Client: The target is a putative HD phosphohydrolase from Cocleimonas, possibly just one domain of it: MRKISELQAFYTPDNQNKYNEALSQLQHAVQVAKLAEQNFATDAQIAACLLHDIGHLIFDTDLTLEDRDDVHEVHGAIILSQFFGPEVFQPVRYHVEAKRYLCTIDSHYYNDLSPTSKQSLKLQGGRYQNTQQIKAFENKPYFKEAVQLSRFDDCGKTSENSNADFDHYLPLLNSLHAYAS

The starting binder is a nanobody, numbered sequentially along its chain: QVQLVESGGGLVQPGGSLRLSCAASGFTISNYRMAWFRQAPGKEREGVSWLRVRLDRTTYVDSVKDRFTISRHNANNTVYLQMNMLKPEDTAIYYCAAVEQSVFVINIEDLAYWGQGTQVTVSS

Predicted structure:
Amino acid sequence: MRKISELQAFYTPDNQNKYNEALSQLQHAVQVAKLAEQNFATDAQIAACLLHDIGHLIFDTDLTLEDRDDVHEVHGAIILSQFFGPEVFQPVRYHVEAKRYLCTIDSHYYNDLSPTSKQSLKLQGGRYQNTQQIKAFENKPYFKEAVQLSRFDDCGKTSENSNADFDHYLPLLNSLHAYAS
Amino acid sequence: QVQLVESGGGLVQPGGSLRLSCAASGFTISNYRMAWFRQAPGKEREGVSWLRVRLDRTTYVDSVKDRFTISRHNANNTVYLQMNMLKPEDTAIYYCAAVEQSVFVINIEDLAYWGQGTQVTVSS
Repeated sequence: MRKISELQAFYTPDNQNKYNEALSQLQHAVQVAKLAEQNFATDAQIAACLLHDIGHLIFDTDLTLEDRDDVHEVHGAIILSQFFGPEVFQPVRYHVEAKRYLCTIDSHYYNDLSPTSKQSLKLQGGRYQNTQQIKAFENKPYFKEAVQLSRFDDCGKTSENSNADFDHYLPLLNSLHAYAS
Repeated sequence: QVQLVESGGGLVQPGGSLRLSCAASGFTISNYRMAWFRQAPGKEREGVSWLRVRLDRTTYVDSVKDRFTISRHNANNTVYLQMNMLKPEDTAIYYCAAVEQSVFVINIEDLAYWGQGTQVTVSS
């Protein structure tokens, strides 16, 4: 049986060149999970918020990373599917599509995105072009959860000076892992 | 059938304390998210405190943090809200609410079950 400590290890790399990115990602992960927790989210949604960007932490998997599919949400969902059910990994899988969706239906959401997020949106295809694309996304499994995840993700981008504490979430993650088994 | 029954409200002076109870029937609270909400006259209902019973995790709105404590007693299937250092602005009808642990909720007003409320009045 795979252990939750294997997930935690993604956030504590030994590689000095990756240390600052991993620390920044952990701080973001905890901030997004706290927002979900403060907003009455399910345990699965809190876990999805915590772990949604784990695909960015696949360091040194290939020297030609730009020649591979760099869709972090797909890679992250594949990792998470080994530990959790679809209530955790499906919102993660679709959270990038959910950002495009939100930018299409909510101009305030788009206007409030960071410059980095707007650049990522552009590279990911931008806003949807028509009603058929919008409806197709709305029919995805866990559509509402993916949209909520993207809203928390954006709110959690404000910087916060705190010690990020993955251990705070271990009981929640272990409970979800045992249920899925 | 599912019921939530609040009790323990009343009139109290500023600085005083009250303990609210929410007795649940028709389900076992151990698999639920339990919550206290309040509604002051002329205002929208707002969340006060949450308890994820399975993991014993609590959350509080900033205005009541360190003054209010949510807790439970699984054997009587009851959730409590201990309210200390009460202020006039805590005056409201307090509601107990519940939703199953795994049920997705976008709006907290769409929680599955609500009690009828208990009045708390803080005045001289």

Where does it sit?

Consultant: On a mostly helical surface around the target's Asn39–Thr42 loop. Side chains from all three CDRs surround target Phe40, while others reach Glu37, Asp43 and the helices carrying Lys144 and Leu172. All structures here, and all verdicts on whether binding rises, falls or holds, come from computation rather than measurement. Each variant is compared with the template, the best design so far.

Client: Take Arg52Ile/Phe104His. Arg52 in CDR2 forms a salt bridge with target Asp43 and hydrogen-bonds to Ala41's backbone. Phe104 in CDR3 lies against target Lys144, Glu145 and Gln148.

Consultant: Predicted affinity decreases sharply, and no reliable pose emerges. Isoleucine cannot make arginine's polar contacts, and histidine offers less nonpolar surface than phenylalanine. Either loss could be responsible.

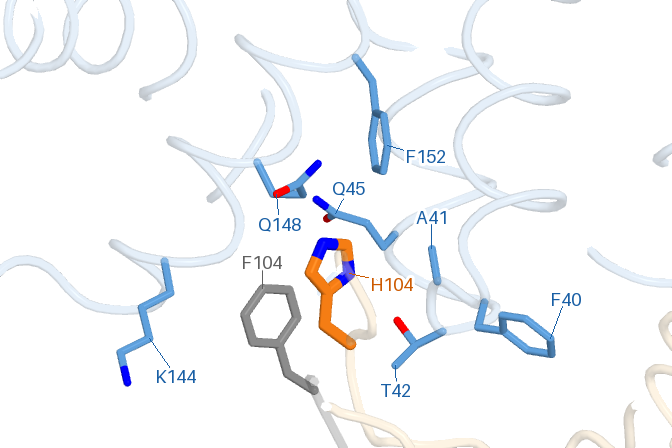
Phe104His near target Lys144 and Gln148, with the old side chain gray, the new one orange and target residues blue. Throughout, dashed lines are the polar contacts of just the one model drawn; the description keeps to bonds found in a majority of the models.

Client: What about Phe104Leu/Leu111Phe? Phe104 has those same contacts, and Leu111, also in CDR3, rests on target Phe40.

Consultant: This variant is far less likely to bind, by the model, and its placement is uncertain. Both positions stay hydrophobic, so shape may matter: leucine lacks the flat ring, while phenylalanine could crowd Phe40.

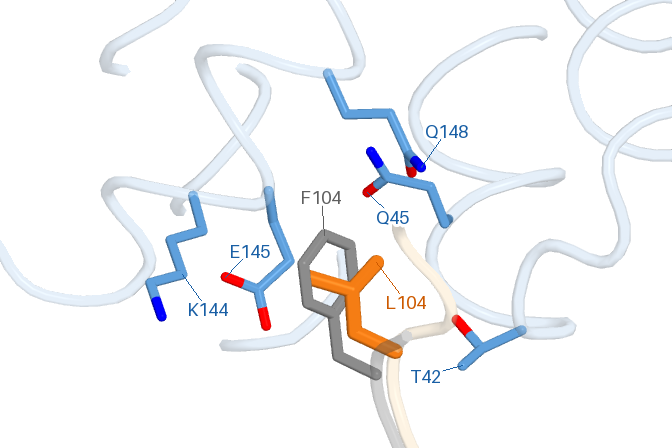
Phe104Leu, overlaid on the template's pose, near target Lys144, Glu145 and Gln148.

Client: And Ala35Pro/Val105Pro/Leu111Phe? Ala35 in CDR1 and Leu111 touch target Phe40; Val105 in CDR3 grazes target Gln148.

Consultant: Predicted affinity drops steeply, with no dependable pose. Proline restricts the backbone and removes its amide hydrogen, which could distort the strand at 35 or the loop at 105. Leu111Phe is again a suspect.

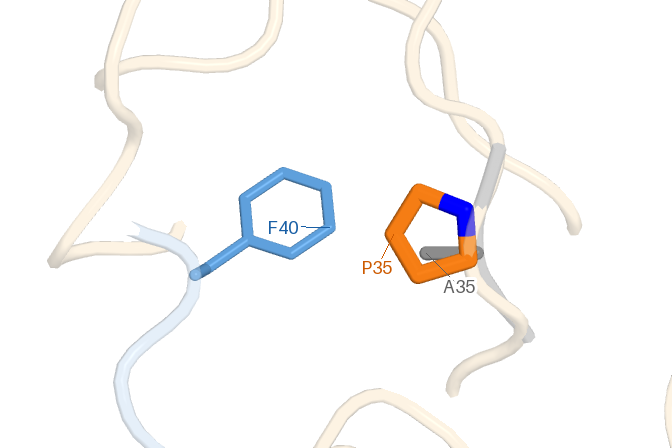
Ala35Pro, overlaid on the template's pose, beside target Phe40.

Client: Ile108 in CDR3 and Leu111 both press against target Phe40. How does Ile108Lys/Leu111Val fare?

Consultant: It is much less likely to bind, by the model, which cannot settle on a complex. Adding a charge and shortening a neighbor plausibly spoils the greasy pocket around Phe40.

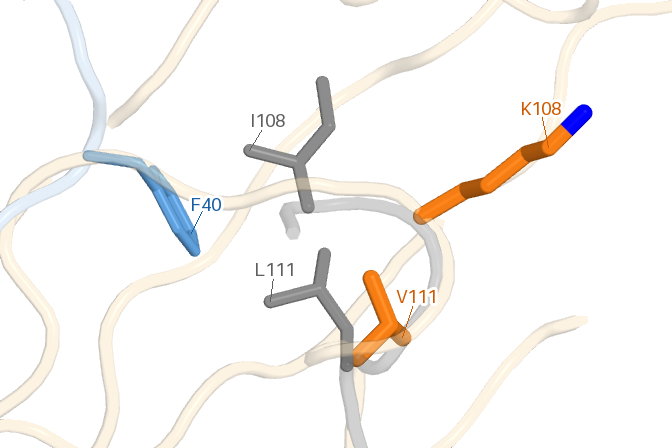
Ile108Lys/Leu111Val, overlaid on the template's pose, around target Phe40.

Client: Consider Leu55Met/Arg57Glu in CDR2. Leu55 touches target Leu172, while Arg57 pairs with target Glu37 and hydrogen-bonds to His168.

Consultant: There is a large decrease in predicted affinity, and no trustworthy pose. Glutamate would face Glu37 with a like charge, a likely penalty, though methionine may contribute too.

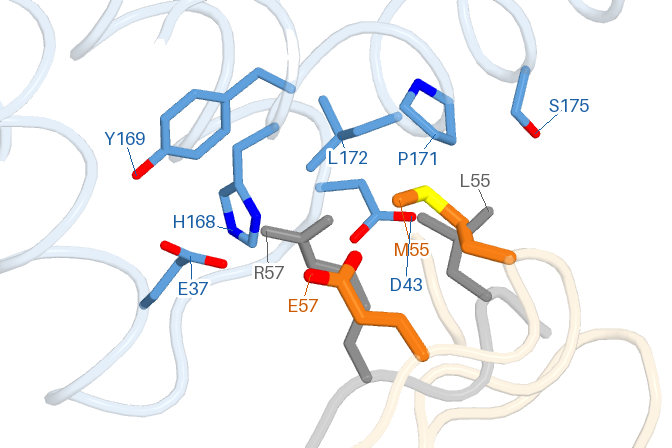
Leu55Met/Arg57Glu near target Glu37, His168 and Leu172.

Client: What happens with Arg33Ile/Val99Tyr? Arg33 in CDR1 contacts target Phe40 and Thr42 and hydrogen-bonds to Phe40's backbone. Val99 in CDR3 also meets Phe40.

Consultant: By the model, binding becomes far less likely, and the pose is unresolved. Branched isoleucine may fit poorly where a flexible chain lay, or tyrosine may overfill the space beside Phe40.

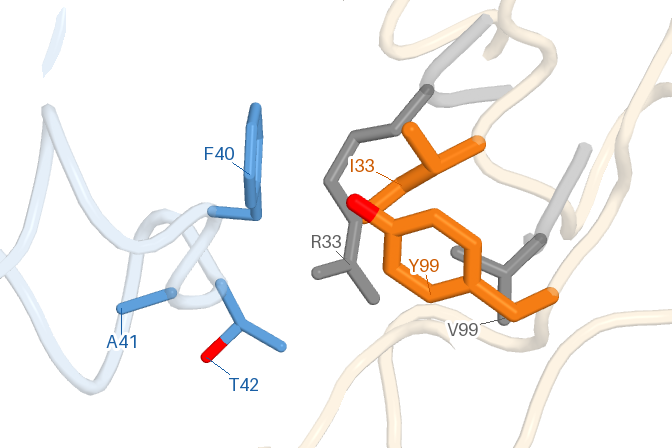
Arg33Ile/Val99Tyr beside target Phe40, Ala41 and Thr42.

Client: Then Ser102Lys/Asn107Ser/Ala112Pro, all in CDR3? Ser102 only brushes target Thr42, and the other two make no lasting target contact.

Consultant: Predicted affinity increases, and this becomes the template. The contacts don't explain it: Lys102 still only brushes Thr42, Ser107 and Pro112 stay off the target, and binder Thr59 and Ile106 lose their packing on target Gln38 and Lys144. Proline might steady the loop, but that is conjecture.

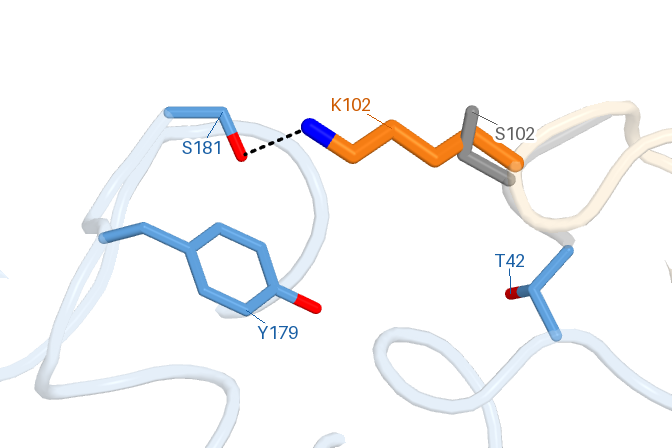
Ser102Lys near target Thr42, Tyr179 and Ser181.

Client: How about Arg33Trp/Gln101Ser? Arg33 now hydrogen-bonds to the backbone of both target Phe40 and Ala41. Gln101 in CDR3 hydrogen-bonds to target Asp43.

Consultant: Predicted affinity falls a long way. Trp33 reaches target Glu37, Phe40 and Ile46 and keeps the Ala41 bond, but Ser101 no longer bonds to Asp43. Binder Trp50 and Arg52 also lose hydrogen bonds to the target backbone, suggesting that the bulky ring displaces its neighbors.

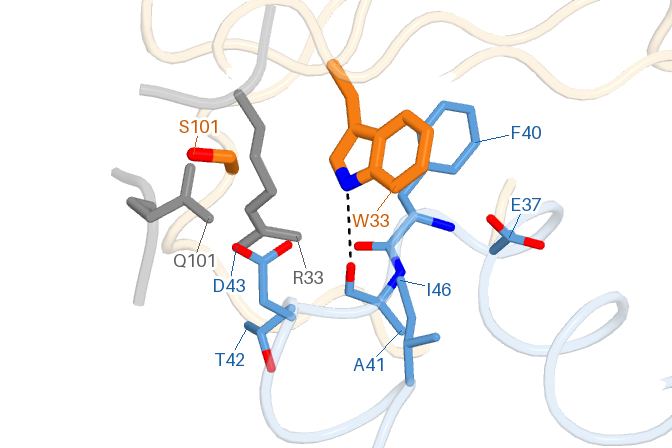
Arg33Trp/Gln101Ser near target Glu37, Phe40, Asp43 and Ile46.

Client: And Val105Leu/Leu111Tyr? Val105 now makes a backbone hydrogen bond to target Gln148, and Leu111 still sits on target Phe40.

Consultant: The variant is much less likely to bind, by the model, and lacks a convincing pose. Leucine could keep a backbone bond, so I suspect tyrosine fits badly beside Phe40, although neither mutation is isolated.

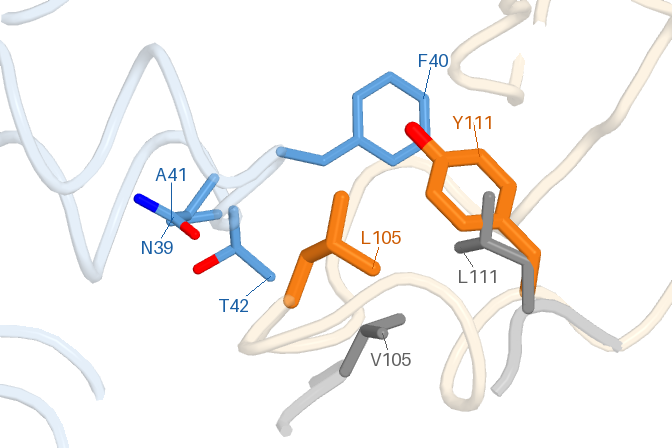
Val105Leu/Leu111Tyr, overlaid on the template's pose, near target Asn39 through Thr42.

Client: What of Met34Asp/Leu55Val/Phe104Tyr? Met34 in CDR1 hardly contacts target Phe40, Leu55 meets target Leu172, and Phe104 lies along target Lys144, Glu145 and Gln148.

Consultant: A steep decrease in predicted affinity follows, with no clear placement. Position 34 usually points into a nanobody's core, where aspartate could destabilize the fold. Valine's shorter reach and tyrosine's hydroxyl may add to the cost.

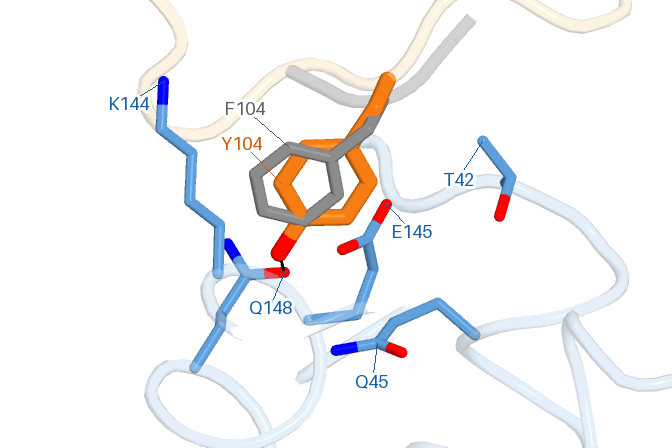
Phe104Tyr near target Lys144, Glu145 and Gln148.

Client: Take Arg54Asn/Thr59Met/Lys102Ser. In CDR2, Arg54 has no stable target contact and Thr59 skims target Glu37. Lys102 skims target Thr42.

Consultant: Predicted affinity is essentially unchanged, so the template stays. Asn54 hydrogen-bonds to target Asp43, Met59 lies against target Lys34, Glu37 and Gln38, and Ser102 remains marginal. Binder Trp50 loses its bond to Glu37's backbone, so gains and losses may cancel.

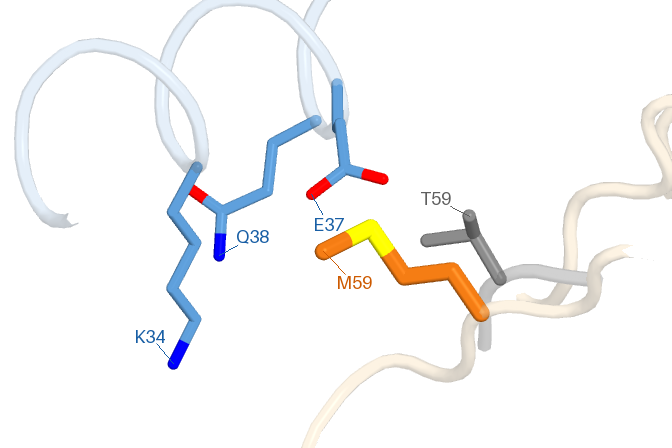
Thr59Met beside target Lys34, Glu37 and Gln38.

Client: How does Trp50Phe/Ile106Gln/Leu111Gly do? Trp50 in CDR2 has that backbone bond and covers target Gln38 and Phe40. Ile106 in CDR3 grazes target Gln148, and Leu111 touches Phe40.

Consultant: It is far less likely to bind, by the model, and no pose is credible. Phenylalanine lacks tryptophan's hydrogen-bond donor and glycine has no side chain, so two walls of the Phe40 pocket probably recede together.

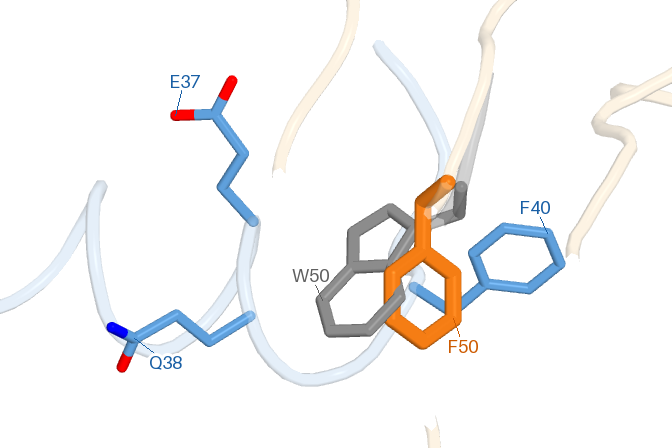
Trp50Phe, overlaid on the template's pose, near target Glu37, Gln38 and Phe40.

Client: And Lys102Arg/Val103Thr? Both old CDR3 residues make only glancing contact with target Thr42.

Consultant: This one is more likely to bind, by the model, and takes over as the template. Arg102 forms a salt bridge with target Glu87 and both hydrogen-bonds to and leans on Tyr179, while Thr103 stays peripheral. Arginine's broad charged tip may engage partners that lysine missed, though threonine could also help.

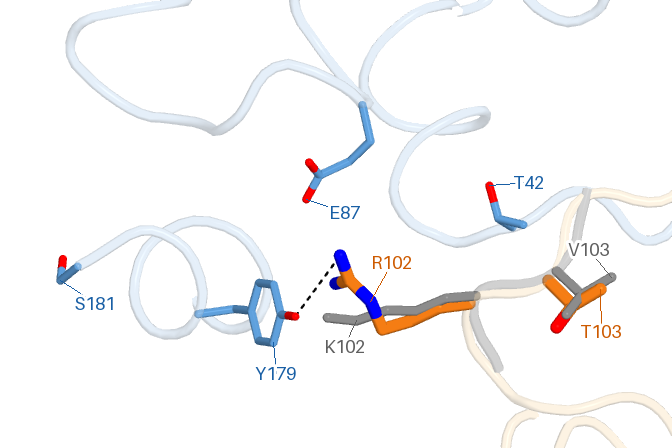
Lys102Arg/Val103Thr near target Thr42, Glu87 and Tyr179.

Client: What about Arg33Met/Gln101Tyr? Arg33 contacts target Phe40 and Thr42, with a bond to Phe40's backbone. Gln101 now has only slight contact with target Thr42 and Asp43.

Consultant: Predicted affinity increases, and both mutations join the template. Met33 lies across target Phe40, Ala41 and Thr42. Tyr101 makes backbone-to-backbone hydrogen bonds with target Asp43 and Ala44, and rests against Asp43 and Leu176. Binder Arg54 gains a bond to target Ser175, while Arg57 loses its Glu37 salt bridge. Methionine may suit 33 by being flexible and unbranched, like arginine, while tyrosine adds packing, but their shares cannot be separated.

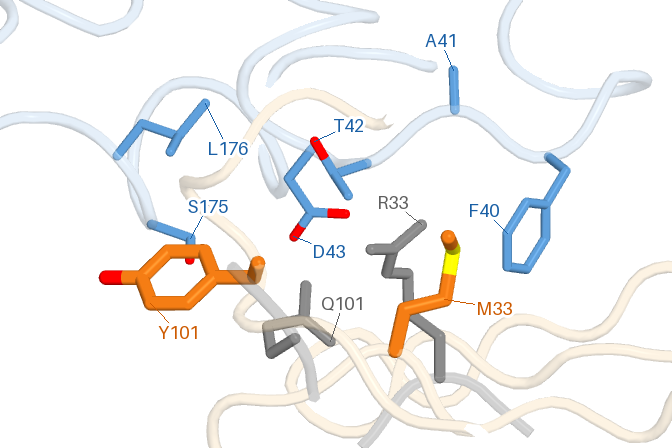
Arg33Met/Gln101Tyr near target Phe40, Thr42, Asp43 and Leu176.

Client: Consider Leu55Asn/Phe104Tyr. Leu55 now touches target Pro171 and Leu172, and Phe104 nestles among target Ala44, Gln45, Pro91 and Glu145.

Consultant: Predicted affinity decreases greatly. Asn55 trades its nonpolar contacts for a hydrogen bond to target Asp43, and Tyr104 packs only against Lys144 and Glu145. Binder Met33 loses contact with target Ala41 and Thr42. Arg57 regains its salt bridge, which apparently cannot offset the lost packing.

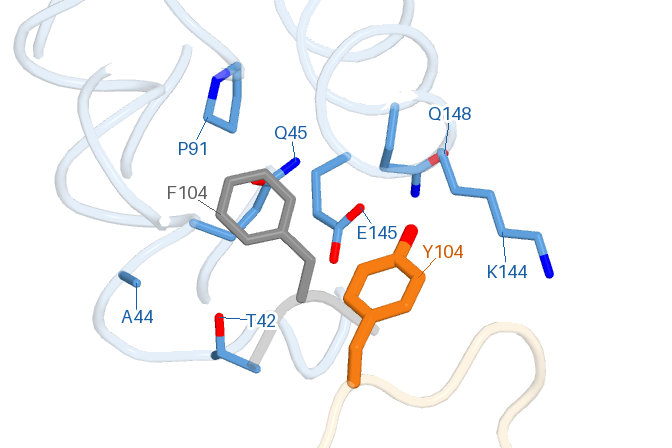
Phe104Tyr near target Ala44, Gln45, Pro91, Lys144 and Glu145.

Client: And Tyr101Asp/Leu111Ile? Tyr101 has its backbone bonds and its contacts with target Asp43 and Leu176. Leu111 remains on target Phe40.

Consultant: Binding is much less likely, by the model. Asp101 keeps the backbone bonds but loses Leu176 and brings a negative charge close to Asp43. Ile111 no longer holds contact with Phe40. Repulsion and a looser pocket are both plausible causes.

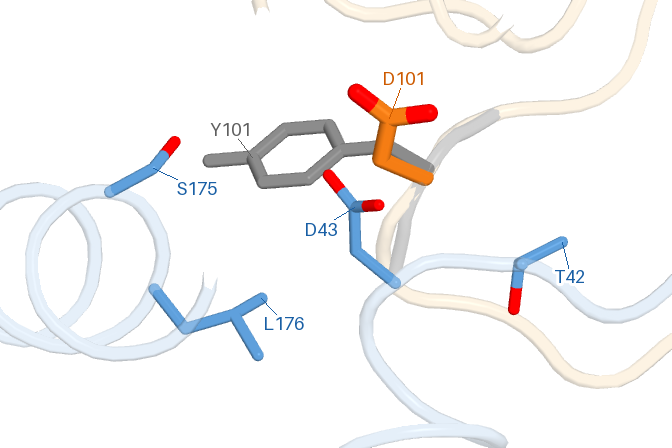
Tyr101Asp near target Thr42, Asp43 and Leu176.

Client: Which design comes out best overall?

Consultant: The one carrying Arg33Met/Gln101Tyr/Ser102Arg/Val103Thr/Asn107Ser/Ala112Pro. Its predicted affinity is far higher than the start's, and its interface is modelled with confidence: QVQLVESGGGLVQPGGSLRLSCAASGFTISNYMMAWFRQAPGKEREGVSWLRVRLDRTTYVDSVKDRFTISRHNANNTVYLQMNMLKPEDTAIYYCAAVEYRTFVISIEDLPYWGQGTQVTVSS

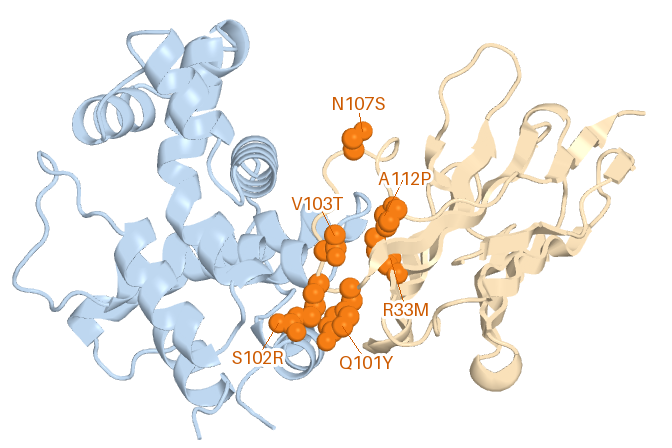
The whole final complex, with the target pale blue, the binder pale orange and side chains that differ from the start as orange spheres.

Client: So what does this target want from a binder?

Consultant: The predictions favor a close-fitting hydrophobic pocket for target Phe40, built from binder Met33, Ala35, framework Phe37, Trp50, Val105, Ile108 and Leu111. Every variant replacing Leu111 fares much worse, though always with other mutations present.

Around that pocket, they favor nonpolar packing from binder Leu55 on target Pro171 and Leu172, Phe104 among target Ala44, Gln45 and Pro91, and Tyr101 on target Leu176. Arginine suits the polar rim: binder Arg52 pairs with target Asp43, Arg57 bonds to target His168, and Arg102 lies against target Glu87, although its salt bridge does not persist in the final model.

They argue against acidic side chains facing target Glu37 or Asp43, added charge or altered bulk in the Phe40 pocket, and trading nonpolar packing for a lone hydrogen bond. Because the mutations come in groups, these preferences are inferences, and whether any design really binds remains unknown.